Client: The target is alkylmercury lyase from Actinomycetes, possibly a single domain of it.

Target sequence: MRAQLLYFDGCPNWHVADARLREALRMVGSDAKVERVLITTQEQAEHWAFHGSPSLLLDGQDPFAQPGAPVGLSCRLYRTANGVAGSPTMEELVAAIQSASSPQLAENGPQPTRAIRRSRRRSAPLSPL

Starting minibinder sequence: SELEEFLKNFKDEEVREMLREEFRKHPKLMKEIIEIYKQTPPEYRKEYNAEIVWFIKELRKQQ

Folding the sequences together gives this model.
Amino acid sequence: MRAQLLYFDGCPNWHVADARLREALRMVGSDAKVERVLITTQEQAEHWAFHGSPSLLLDGQDPFAQPGAPVGLSCRLYRTANGVAGSPTMEELVAAIQSASSPQLAENGPQPTRAIRRSRRRSAPLSPL
Amino acid sequence: SELEEFLKNFKDEEVREMLREEFRKHPKLMKEIIEIYKQTPPEYRKEYNAEIVWFIKELRKQQ
């Protein structure tokens, strides 16, 4: 599993999210390292679909994405079980990691037309600088 | 008040009233948003204003 923390320096809540994400990965027994991605320009924010600092990607997908969320260099607000905060809770991060670590969804399902199984998202060499 | 001082950062009176209503209903929401705003450097506050407005509008839809 790939875990990326997207952040920009103007919003200090990324420190809290970074610490929580690392602990959540440890709690679920994952050896994944947290990759920190610094966003500094609007072009980068658009490229990453950055909905504000901090954002989290698990295997390239934001588990907390909401339709219509603004893209840009901003602090991000989360609606959590404990109220509004600048980061998901530990419990929400654990749940998101567990859900992302269980690829039992539609990705394995479509066999009605072709029986070729390909997992390009996992075996593709995706190392953009 | 702390709320009224914060609302000066928004020029649209309709937005100010929306924020005033939601912050009075939810004092923890108000406290968290204002605290993050104070920690946000001034050059990034305009973009954070847009995040706050969007976020509050989404909360109002869900009541």

Consultant: The structures here are modeled and the binding effects computed, so read them as predictions rather than measurements.

Client: The first trial is Glu51Arg. Glu51, on the binder's fourth helix, rests against target Leu77 and hydrogen-bonds to its backbone. What happens?

Consultant: The calculation strongly favors it, and it becomes the working design. Arg51 leaves Leu77 to hydrogen-bond with target Ser74 and the backbones of target His51 and Pro70, also lying against Pro70. These loops probably offer oxygen atoms that suit arginine's several donor groups better than an acid.

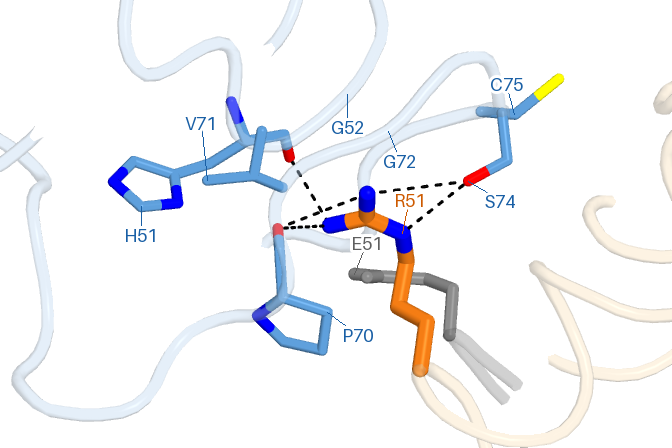
Glu51Arg near target His51, Pro70 and Ser74, with the old side chain gray, the new one orange and target residues blue. These views use one predicted model apiece and draw its polar contacts as dashes; a bond that most other predictions lack is treated as absent in the text.

Client: What about Gln39Tyr, on the third helix? The glutamine touches target Pro12 and hydrogen-bonds to Asn13.

Consultant: It comes out behind in the prediction. Tyrosine still meets Pro12 but loses the bond to Asn13, suggesting that the flexible amide is better placed to pair with this target helix.

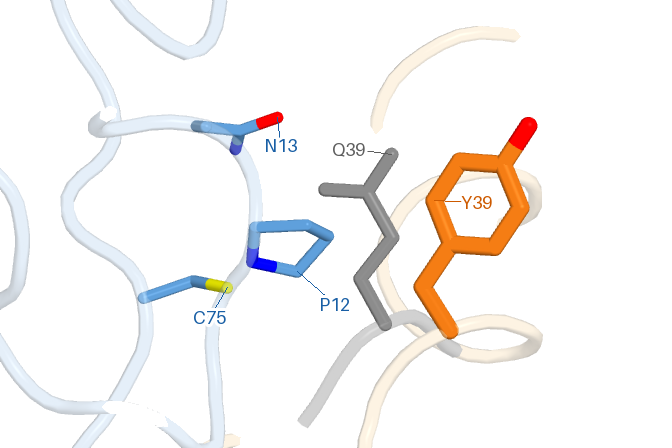
Gln39Tyr beside target Pro12 and Asn13.

Client: Binder Ile36 sits against target Leu77, Val84 and Ala85. How does Ile36Phe fare?

Consultant: The predicted effect is strongly negative. The ring keeps Leu77 and Ala85 and reaches target Cys75 and Gly86, but loses Val84. Binder Glu32 also stops packing against Val84, and binder Gln39 against target Pro12. The extra bulk may push neighboring parts of the helix out of position.

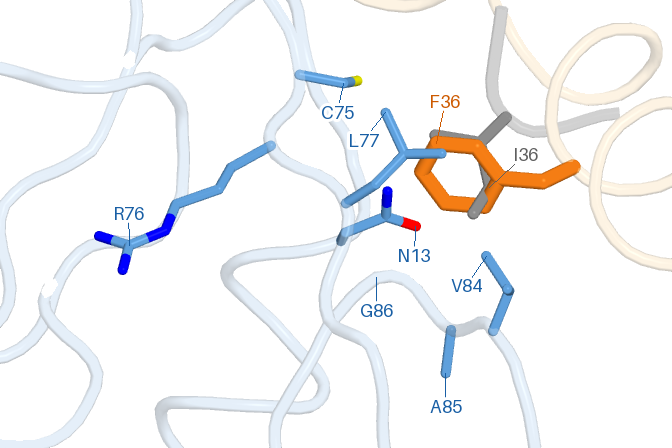
Ile36Phe among target Cys75, Leu77, Val84, Ala85 and Gly86.

Client: And Arg51Lys? The arginine bonds to target Ser74 and the backbones of target His51 and Pro70.

Consultant: That gives a poorer predicted binder. Lysine keeps both backbone bonds but gives up the Ser74 bond and the packing against Pro70, while binder Tyr48 loses its bond to the target Cys75 backbone. Positive charge alone appears insufficient here.

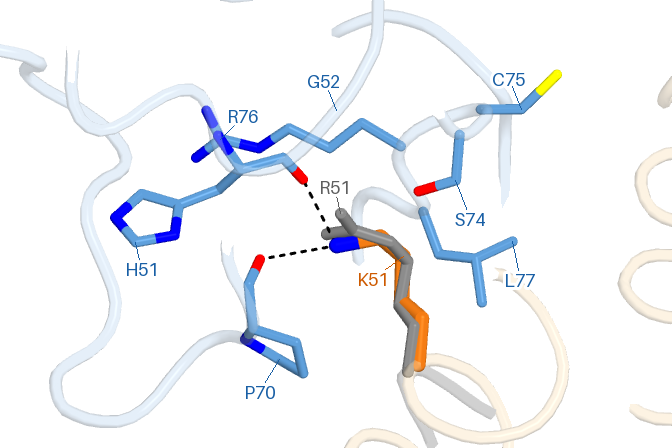
Arg51Lys with target His51, Pro70 and Ser74.

Client: Thr40, in a binder loop, only grazes target Cys75. What does Thr40Tyr do?

Consultant: The calculation disfavors it. Tyrosine makes fuller contact with Cys75, but binder Leu29, Glu32 and Gln39 lose their packing against target Gly83, Val84 and Pro12, respectively. Accommodating the ring seems to cost contact along the third helix.

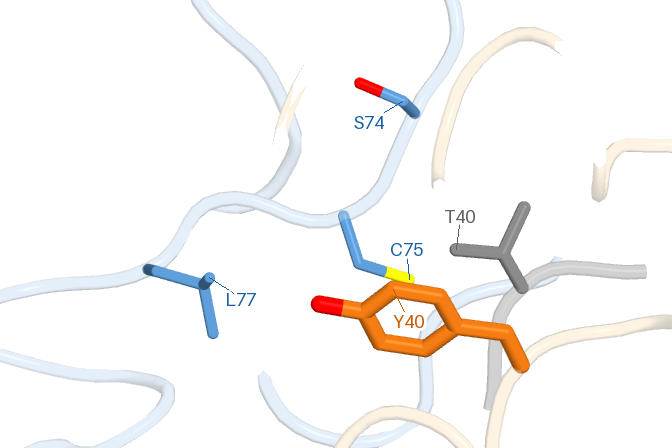
Thr40Tyr near target Ser74, Cys75 and Leu77.

Client: How about Arg51Gln, again replacing the arginine that engages target His51, Pro70 and Ser74?

Consultant: It falls behind in the prediction, so Arg51 stays. Glutamine reproduces the arginine's contacts, which therefore don't explain the drop. As with lysine, though, binder Tyr48 loses its bond to target Cys75. Arginine's combination of reach, charge and a broad donor group may seat this region better.

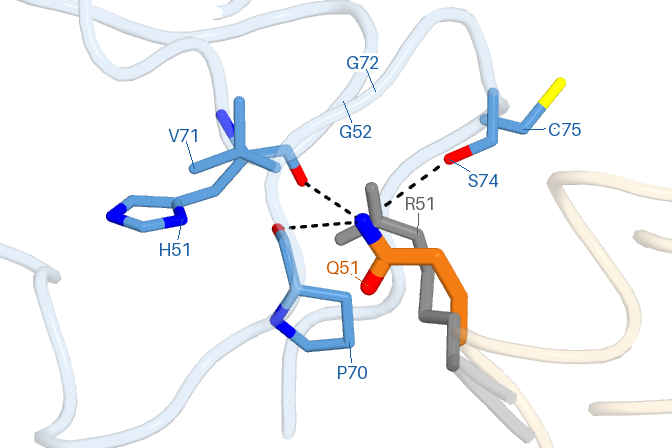
Arg51Gln with target His51, Pro70 and Ser74.

Client: Binder Glu32 leans on target Val84 and hydrogen-bonds to its backbone. What comes of Glu32Ser?

Consultant: The predicted effect is negative. Serine preserves the hydrogen bond but not the packing, and nearby contacts shift. Glutamate's longer carbon chain probably helps cover the valine.

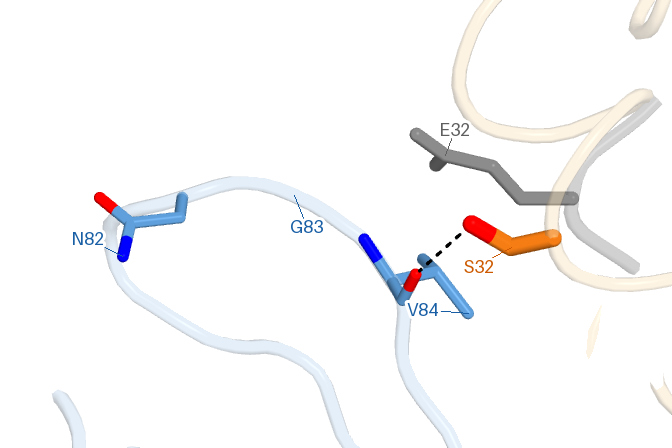
Glu32Ser beside target Asn82, Gly83 and Val84.

Client: Tyr44Leu changes a binder loop residue that lies against target Phe8 and Leu73. What is the result?

Consultant: It is disfavored by the calculation. Leucine touches Phe8 but no longer Leu73, so it may be too short to span the two.

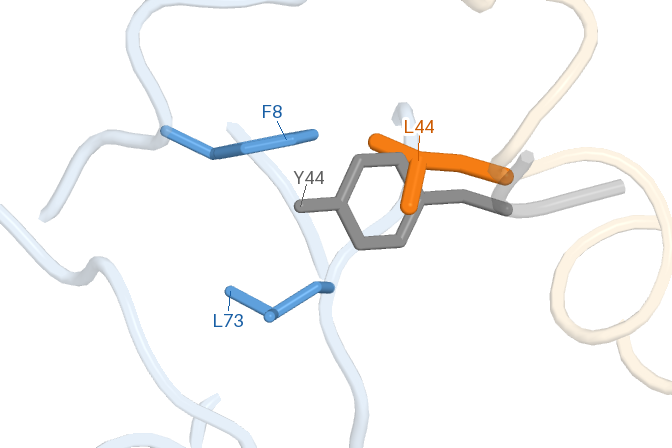
Tyr44Leu with target Phe8 and Leu73.

Client: On the binder's fourth helix, Phe55 contacts target Leu77, Tyr78, Arg79 and Val84. What about Phe55Glu?

Consultant: It comes out far behind in the prediction. Glutamate touches Leu77 and bonds to its backbone but abandons the rest of the patch, and binder Arg51 ends up near the like-charged target Arg76. The likely problem is putting a charge where a ring covered a largely nonpolar surface.

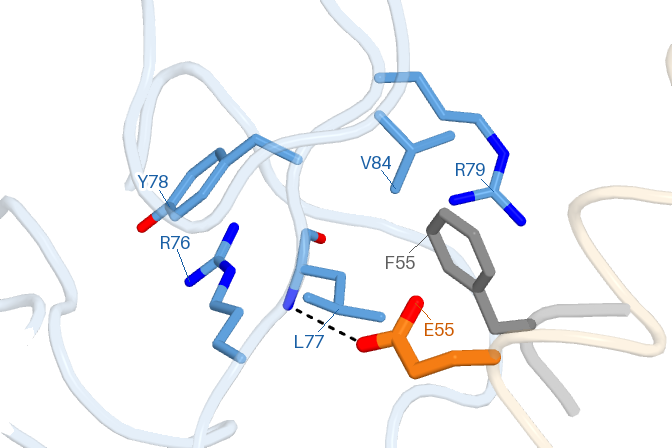
Phe55Glu among target Arg76, Leu77, Tyr78, Arg79 and Val84.

Client: And Phe55His, replacing the same ring on target Leu77, Tyr78, Arg79 and Val84?

Consultant: This is a much poorer predicted binder. Its placement on the target is too uncertain to describe contacts. Taken with glutamate, it suggests that this position needs hydrophobicity, which a smaller, polar ring supplies poorly.

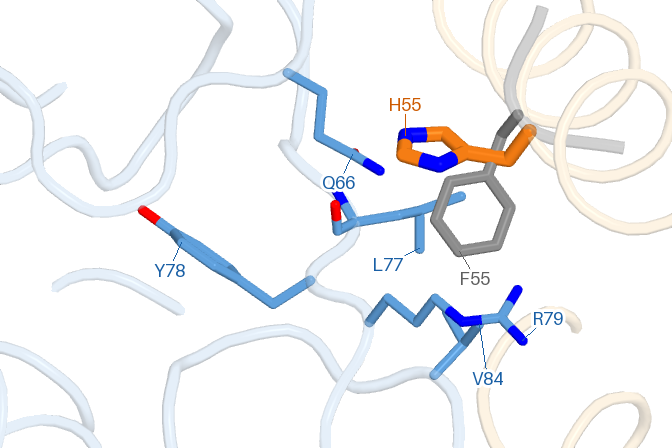
Phe55His with target Leu77, Tyr78, Arg79 and Val84.

Client: What does Tyr44Met do where the tyrosine spans target Phe8 and Leu73?

Consultant: Its predicted effect is negative. Methionine reaches both residues, although binder Tyr48 loses its bond to target Cys75. Since leucine and methionine both trail tyrosine, reach cannot be the whole explanation, and the flat, rigid ring may matter.

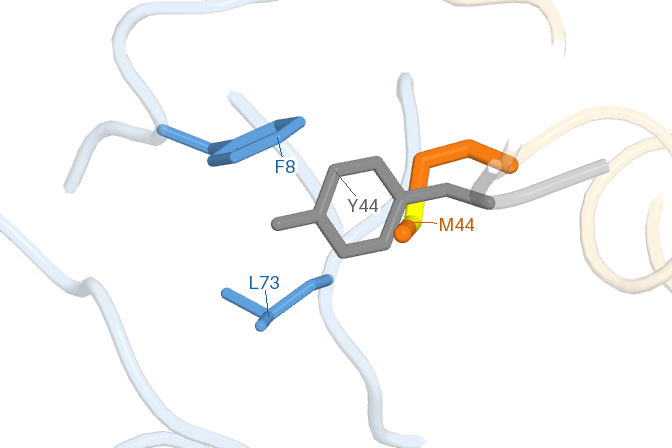
Tyr44Met beside target Phe8 and Leu73.

Client: Binder Gln62 hydrogen-bonds to target Arg79. How does Gln62Asp compare?

Consultant: The prediction is essentially level, and the working design keeps Gln62. Aspartate lies against Arg79 and forms a salt bridge, while binder Glu32 loses its hold on target Val84. These may offset each other, or a salt bridge near the helix end may add little in water.

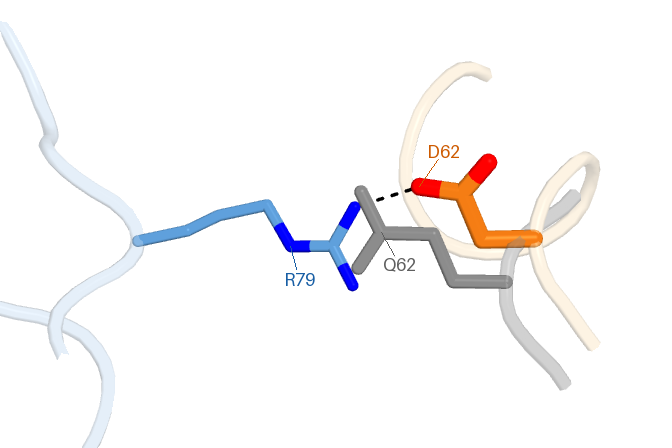
Gln62Asp with target Arg79.

Client: Pro41, in the binder loop, touches target Gly10. What happens with Pro41Val?

Consultant: The calculation disfavors the change. Valine keeps the contact and adds a backbone-to-backbone hydrogen bond with Gly10, but the bond from binder Tyr48 to target Cys75 disappears. Proline's restraint on the loop may be worth more than the new bond.

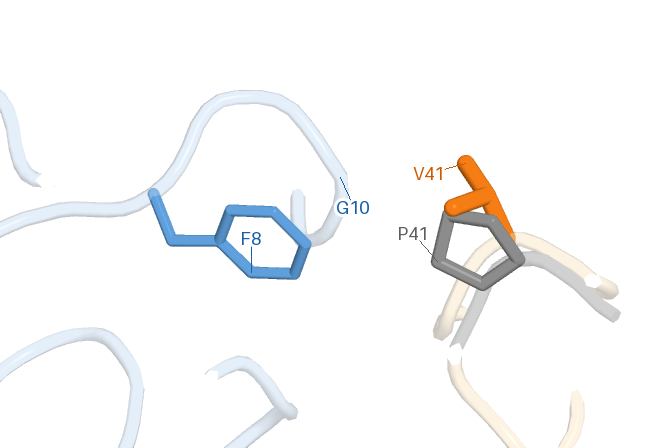
Pro41Val near target Phe8 and Gly10.

Client: Binder Ala50 has no consistent contact with the target. What about Ala50Met?

Consultant: It makes a poorer predicted binder. Methionine finds no lasting partner either, and binder Tyr48 again loses its bond to target Cys75. The effect is presumably indirect, and the contacts don't show how it arises.

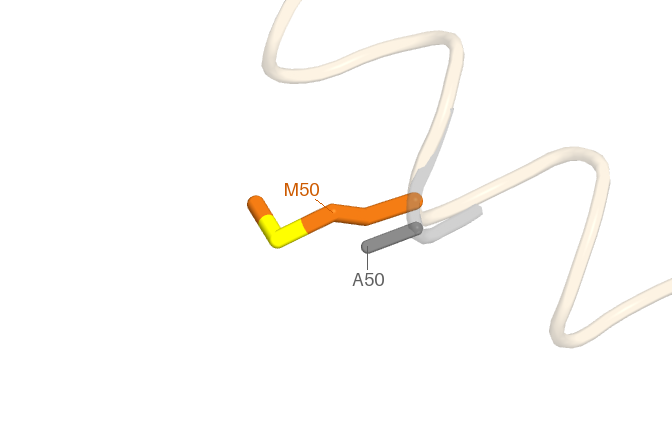
Ala50Met, with no target residue close enough to draw.

Client: Binder Tyr48 lies against target Ser74, Cys75 and Leu77 and bonds to the Cys75 backbone. How does Tyr48Gln fare?

Consultant: It comes out far ahead in the prediction and joins Arg51 in the working design. Glutamine lets go of Leu77 but retains Ser74, Cys75 and the backbone bond. Binder Arg51 now also packs against target His51, and binder Glu32 against target Gly83, although a few third-helix contacts are lost. A slimmer polar side chain may let its neighbors settle against the loops while still supplying the hydrogen bond.

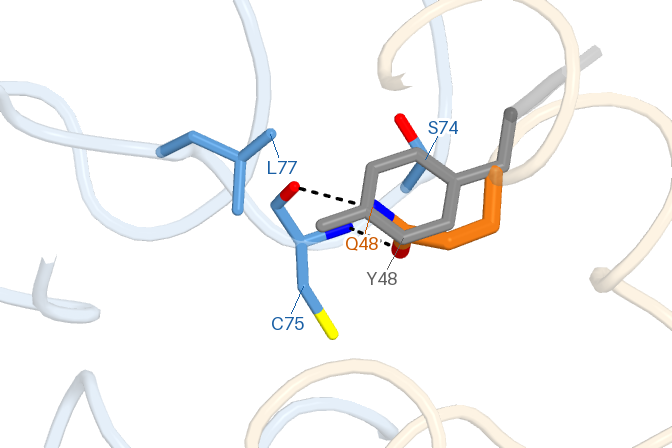
Tyr48Gln beside target Ser74, Cys75 and Leu77.

Client: Binder Ile52 just brushes target Leu77. What does Ile52Trp do?

Consultant: The predicted effect is negative. Tryptophan presses against Leu77 and bonds to the target Cys75 backbone, but contacts around target Asn82 to Val84 are rearranged: binder Glu22 and His26 gain some, while Lys28, Leu29 and Glu32 lose some. The large ring probably shifts how the binder sits.

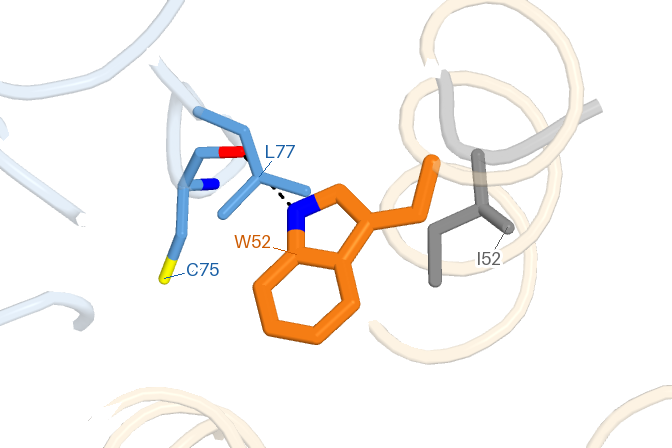
Ile52Trp with target Cys75 and Leu77.

Client: And Lys25Asp? This lysine, on the binder's second helix, has no regular target partner.

Consultant: The calculation finds about no difference, so Lys25 stays. Aspartate makes no lasting contact either. Some third-helix packing is gained, but charge at this position seems to matter little.

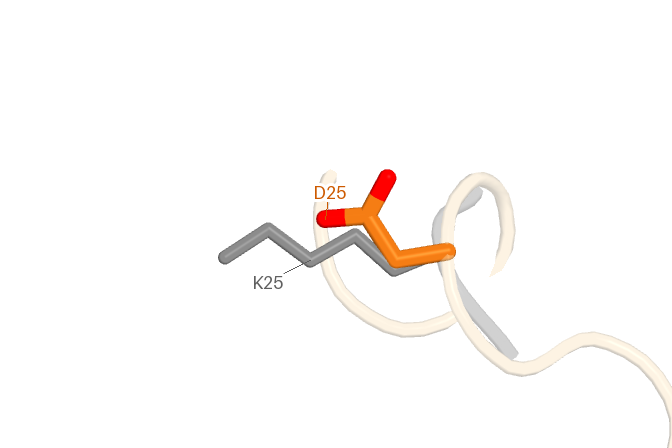
Lys25Asp, with no target residue near enough to show.

Client: Binder Lys28 hydrogen-bonds to the backbone of target Asn82. What comes of Lys28Tyr?

Consultant: It comes out behind in the prediction. Tyrosine makes no stable contact with the target, so the likely cost is the lost bond, which the flexible lysine can reach.

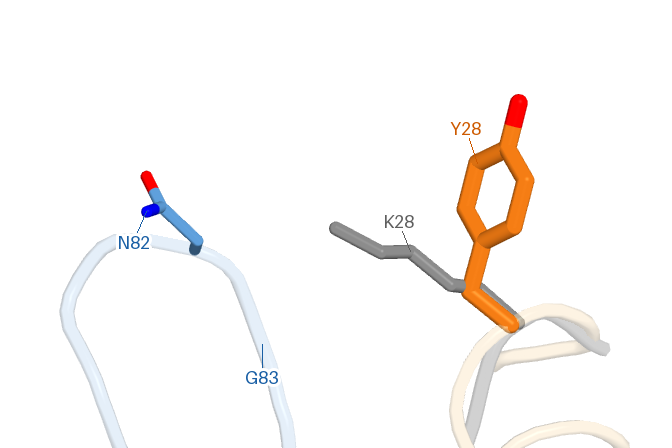
Lys28Tyr near target Asn82 and Gly83.

Client: Which design is best overall?

Consultant: The one carrying Glu51Arg + Tyr48Gln, a far better predicted binder than the start, with a confidently modeled interface.

Its sequence: SELEEFLKNFKDEEVREMLREEFRKHPKLMKEIIEIYKQTPPEYRKEQNARIVWFIKELRKQQ

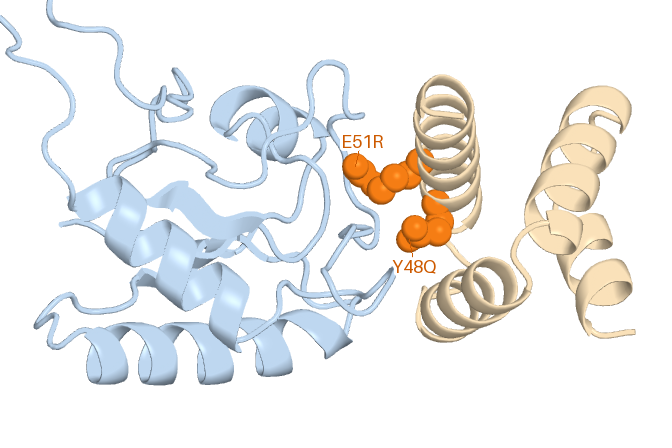
The whole complex, with the target pale blue, the binder pale orange and the side chains of Glu51Arg + Tyr48Gln as orange spheres.

Client: So what does this target want from a binder?

Consultant: The site is mostly loops, and the predictions favor side chains that hydrogen-bond to their exposed backbone. On the binder's fourth helix, that means arginine at 51, facing target His51, Pro70 and Ser74, and glutamine at 48, facing target Cys75. On the third helix, they favor keeping Lys28, Glu32 and Gln39, which bond to target Asn82, Val84 and Asn13, respectively.

They also favor well-sized hydrophobic groups: binder Phe55 over target Leu77, Arg79 and Val84, and binder Ile36 against target Leu77 and Ala85. The binder loop does best with rigid Pro41 and aromatic Tyr44. Binder Leu29, Trp54 and Leu59 also sit in the modeled interface, but no trial tests their contribution.

The predictions argue most strongly against a polar residue at binder position 55 or a bulky ring at 36, and also against large aromatics at 28, 39, 40 and 52. An added contact or salt bridge is not enough by itself, so judge each change by what happens across the whole interface.